The target is the tRNA-binding domain of mouse cytoplasmic tyrosine–tRNA ligase. The site is a largely hydrophobic surface of strands and adjoining loops, and the binder is a 71-residue miniprotein.

Target sequence: IPSRLDIRVGKILSVEKHPDADSLYVEKIDVGEAEPRTVVSGLVQFVPKEELQDRLVVVLCNLKPQKMRGVDSQGMLLCASVEGVSRQVEPLDPPAGSAPGERVF

Starting binder: QFFNYIRIKSIEIIDGKIKSFVLDIGGFELPFYSISDDRFKYEDIILKVKLENNILKLETEKGLTFPLRIN

All structures and outcomes are computed, not measured, and experiments could disagree.

Initially, binder Asn4 and Ile6 form backbone hydrogen bonds with target Cys79, while binder Ile25, Phe28, Leu64 and Phe66 cover nonpolar residues including target Leu5, Leu92, Val104 and Phe105. Below, mutations are always in the binder, and the residues it touches are the target's.

The first mutant, Tyr5Ala, removes a loop ring resting on target Ala80 and Val89. Computed against the starting design, it is positive for binding and becomes the current lead. Ala5 only grazes Cys79, and binder Phe28 gains Leu60. A small side chain may let the loop settle more easily.

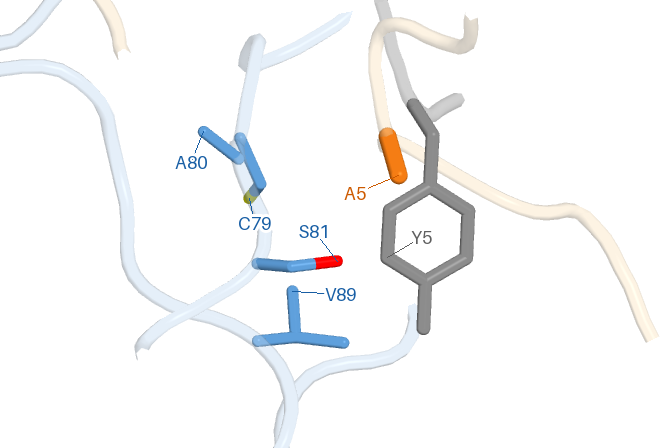
Tyr5Ala near Ala80 and Val89, with the old side chain gray, the new one orange and target residues blue. Each close-up shows one of several predicted models, with close polar atoms joined by dashes; some don't hold up in repeat predictions, and the text doesn't count them.

The Ala5Phe/Pro67Thr mutant changes that alanine and a strand proline that brushes target Ala80 and Ser81. It is predicted to bind neither more nor less strongly than the current lead, which stays. Phe5 reaches Cys79, Ala80, Ser81, Arg87 and Val89, but binder Arg7 now lies near target Arg87, and repulsion may offset the packing.

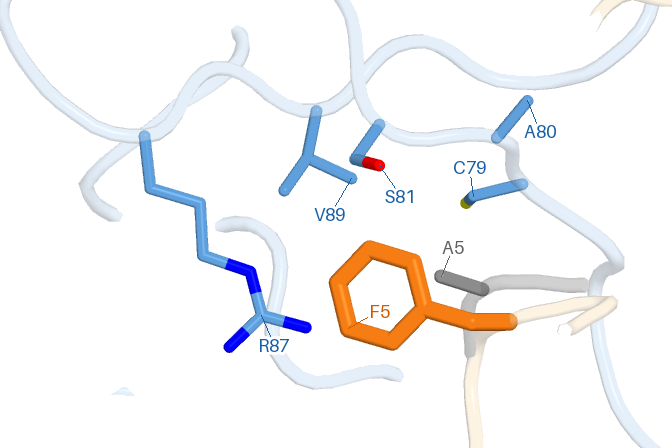
Ala5Phe beside target Cys79, Arg87 and Val89.

Lys62Trp/Phe66Ala alters a loop lysine lying against target Val104 and a strand phenylalanine against Leu92. Modelled binding comes out far weaker than for the current lead. Trp62 meets Phe105, Ala66 hardly reaches Leu92, and the binder shifts, its Ile25 leaving Leu5 and Ile7. Either the lost ring or the added bulk could be responsible.

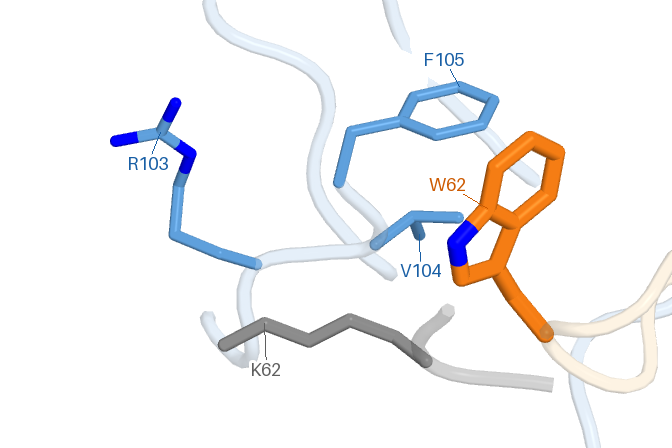
Lys62Trp beside target Arg103, Val104 and Phe105.

Phe28Glu/Leu64Lys replaces two strand residues, the first touching target Pro2, Leu5, Leu60 and Leu63, the second Val58 and Val104. Computed against the current lead, the pair is negative for binding. The binder docks differently, with Glu28 skimming Ile1 and Lys64 against Pro95. Charged groups probably suit the original nonpolar patches poorly.

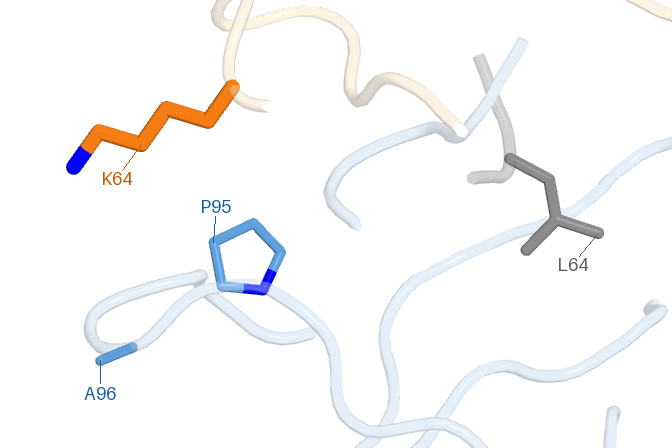
Leu64Lys near target Pro95 and Ala96, with the old binder overlaid on the new pose.

The Pro67Ser mutant changes only the proline at the edge of target Ala80 and Ser81. It is predicted to be the stronger binder and becomes the current lead. Serine touches those residues just as lightly, and binder Ile25 loses Ile7, so contacts do not explain the gain. Removing proline may relax the strand.

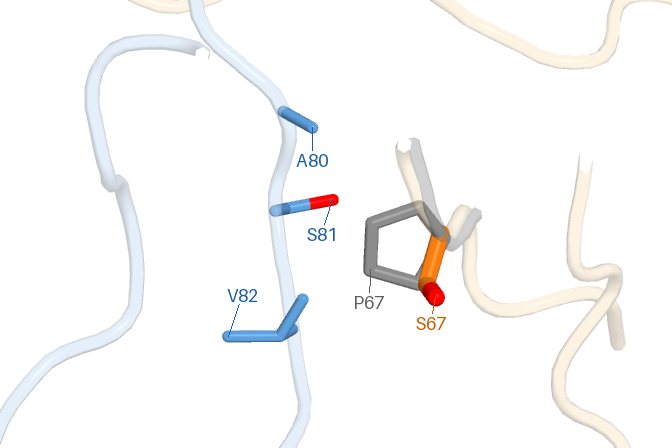
Pro67Ser beside target Ala80, Ser81 and Val82.

Phe3Pro/Thr65Lys replaces a loop ring contacting target Gly42, Phe46 and Val89, and a strand threonine grazing Asp93. Predicted binding is about equal to that of the current lead, which is kept. Pro3 scarcely meets Met76, and Lys65 has no lasting partner. Binder Phe2 picks up Gly42, Leu43 and Cys79, perhaps compensating.

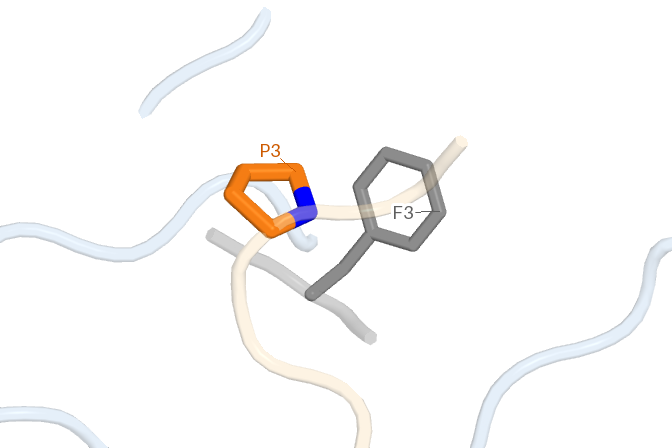
Phe3Pro, with the old binder overlaid on the new pose and no target residue close enough to draw.

Phe3Pro/Ser34Lys pairs the same ring removal with a mutation at a strand position lacking stable target contact. Computed against the current lead, it is flat for binding and is not adopted. Lys34 finds no partner, and binder Phe2 gains the same contacts, again suggesting that one ring can cover for its neighbour.

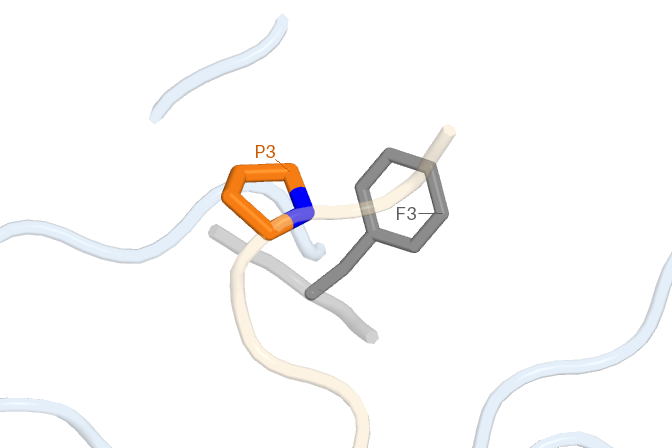
Phe3Pro, with the old binder superposed on this mutant's pose and no target residue within drawing range.

The Phe28Tyr/Lys62Met mutant modifies the ring on target Leu5, Leu60 and Leu63 and the lysine along Arg103 and Val104. It is predicted to be a slightly stronger binder and becomes the current lead. Tyr28 keeps Leu5 and Leu63, while Met62 lies on Val104 and Phe105. Both plausibly suit these nonpolar surfaces, but their contributions cannot be separated.

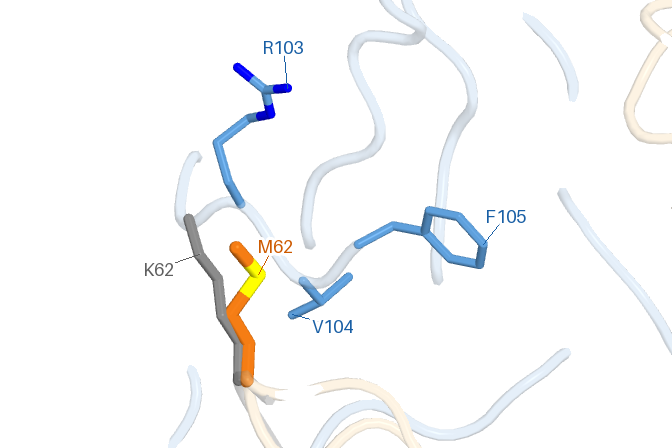
Lys62Met beside target Arg103, Val104 and Phe105.

Tyr28Phe/Lys50Ser removes the hydroxyl from the ring on target Leu5 and Leu63 and shortens a strand residue outside the interface. Modelled binding comes out about equal, so the current lead stays. Phe28 holds both leucines and adds Pro2, while Ser50 remains unengaged. The ring probably matters more than its hydroxyl.

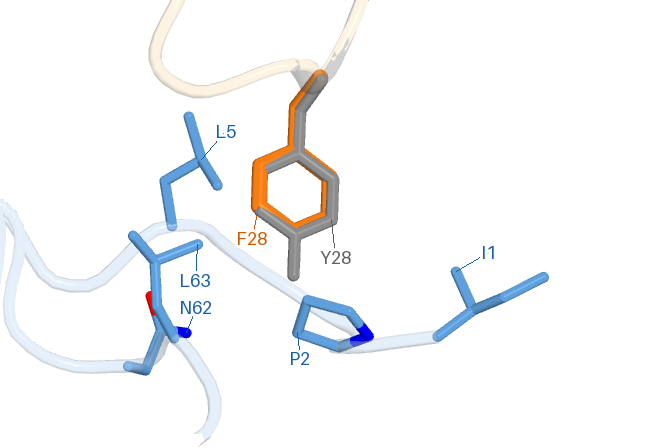
Tyr28Phe near target Pro2, Leu5 and Leu63.

Asp37Glu/Lys50Ser changes a loop residue and a strand residue, neither in sustained contact with the target. Computed against the current lead, the pair is flat for binding and is set aside. Neither new side chain engages the target, which likely explains the result.

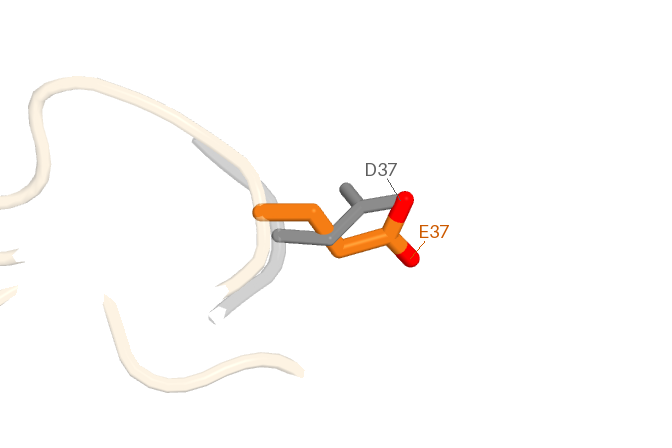
Asp37Glu, with no target residue near enough to show.

The Asp44Trp mutant replaces a loop carboxylate that forms a salt bridge with target Arg4. It is predicted to be a weaker binder than the current lead. Trp44 leans on Arg4, but packing apparently cannot replace the charge pair. Binder Met62 also loses Phe105, and binder Leu64 loses Val58.

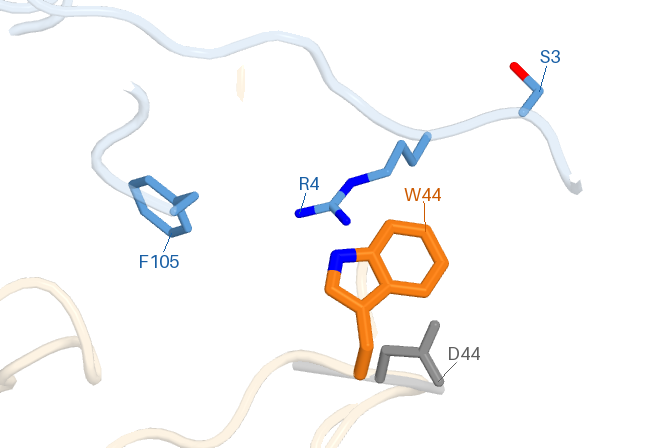
Asp44Trp near target Ser3, Arg4 and Phe105.

Gly26Val/Arg69Gln alters a loop glycine grazing target Leu60 and Met76 and a strand arginine grazing Ser81. Predicted binding is about equal to that of the current lead, which is retained. Val26 sits against Leu60 and Met76, and Gln69 hydrogen-bonds to the Glu83 backbone. Contacts lost by binder Phe3 and Ile25 may cancel these gains.

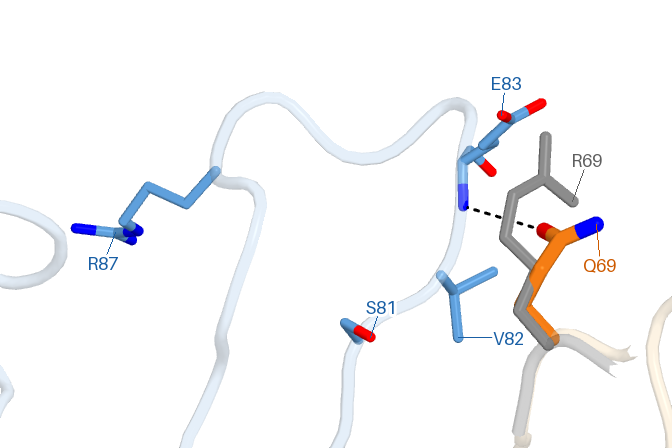
Arg69Gln near target Ser81, Glu83 and Arg87.

Phe2Asn/Met62Lys replaces a loop ring on target Leu43, Phe46, Cys79 and Val89, and reverts the methionine on Val104 and Phe105. Computed against the current lead, the pair is positive for binding and is carried forward. Asn2 hydrogen-bonds to the Gly42 backbone and still touches Val89, while Lys62 keeps Val104. The new hydrogen bond may help, although neither mutation is tested alone.

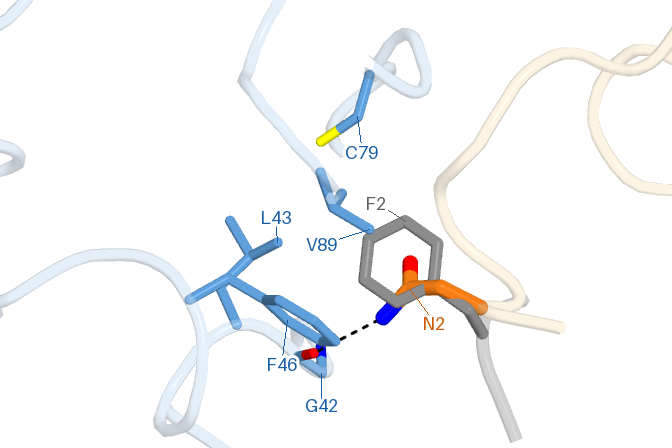
Phe2Asn near target Gly42, Phe46 and Val89.

The Ala5Phe mutant enlarges the alanine that now lightly touches target Cys79 and Ser81. It is predicted to be a far weaker binder than the current lead. Phe5 takes up Val89, while binder Asn2 loses both Val89 and its hydrogen bond to Gly42. The ring may displace Asn2, which would explain why it is tolerated in the earlier mutant carrying Phe2 and Thr67.

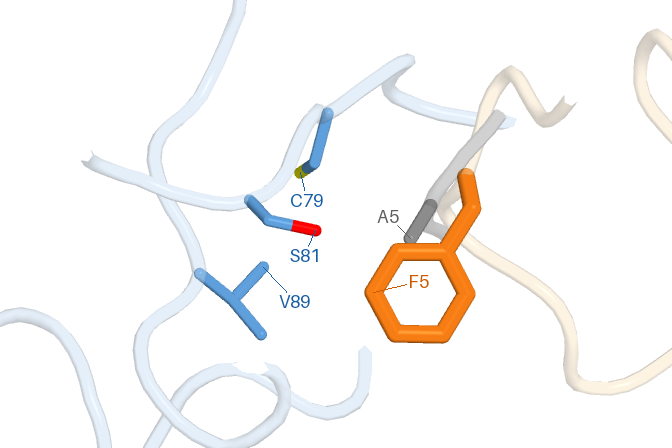
Ala5Phe beside target Cys79, Ser81 and Val89.

The best design overall carries Phe2Asn, Tyr5Ala, Phe28Tyr and Pro67Ser. It is predicted to bind far better than the start, with a confidently modelled interface.

Final binder: QNFNAIRIKSIEIIDGKIKSFVLDIGGYELPFYSISDDRFKYEDIILKVKLENNILKLETEKGLTFSLRIN

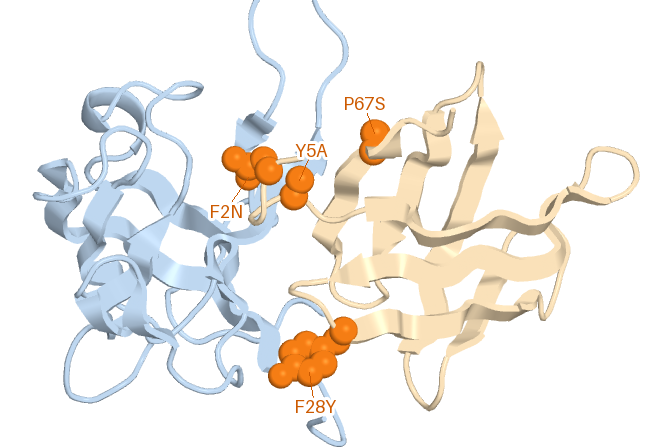
The final complex, with the target pale blue, the binder pale orange and side chains differing from the start as orange spheres.

Against this target, the predictions favor an N-terminal binder loop that hydrogen-bonds to exposed backbone: Asn2 to target Gly42, Asn4 to Gly42, Leu77 and Cys79, and Ile6 to Cys79. They also favor alanine at binder position 5 and serine over proline at 67. Nonpolar packing carries much of the rest, with an aromatic ring at 28 on target Leu5 and Leu63, and binder Ile25, Leu64 and Phe66 covering target Leu78, Val58, Leu92, Val104 and Phe105. Aspartate at 44 complements target Arg4. The changes to avoid are a large ring at 5 alongside Asn2, tryptophan at 44, charges introduced together at 28 and 64, and added bulk at 62 combined with loss of the ring at 66.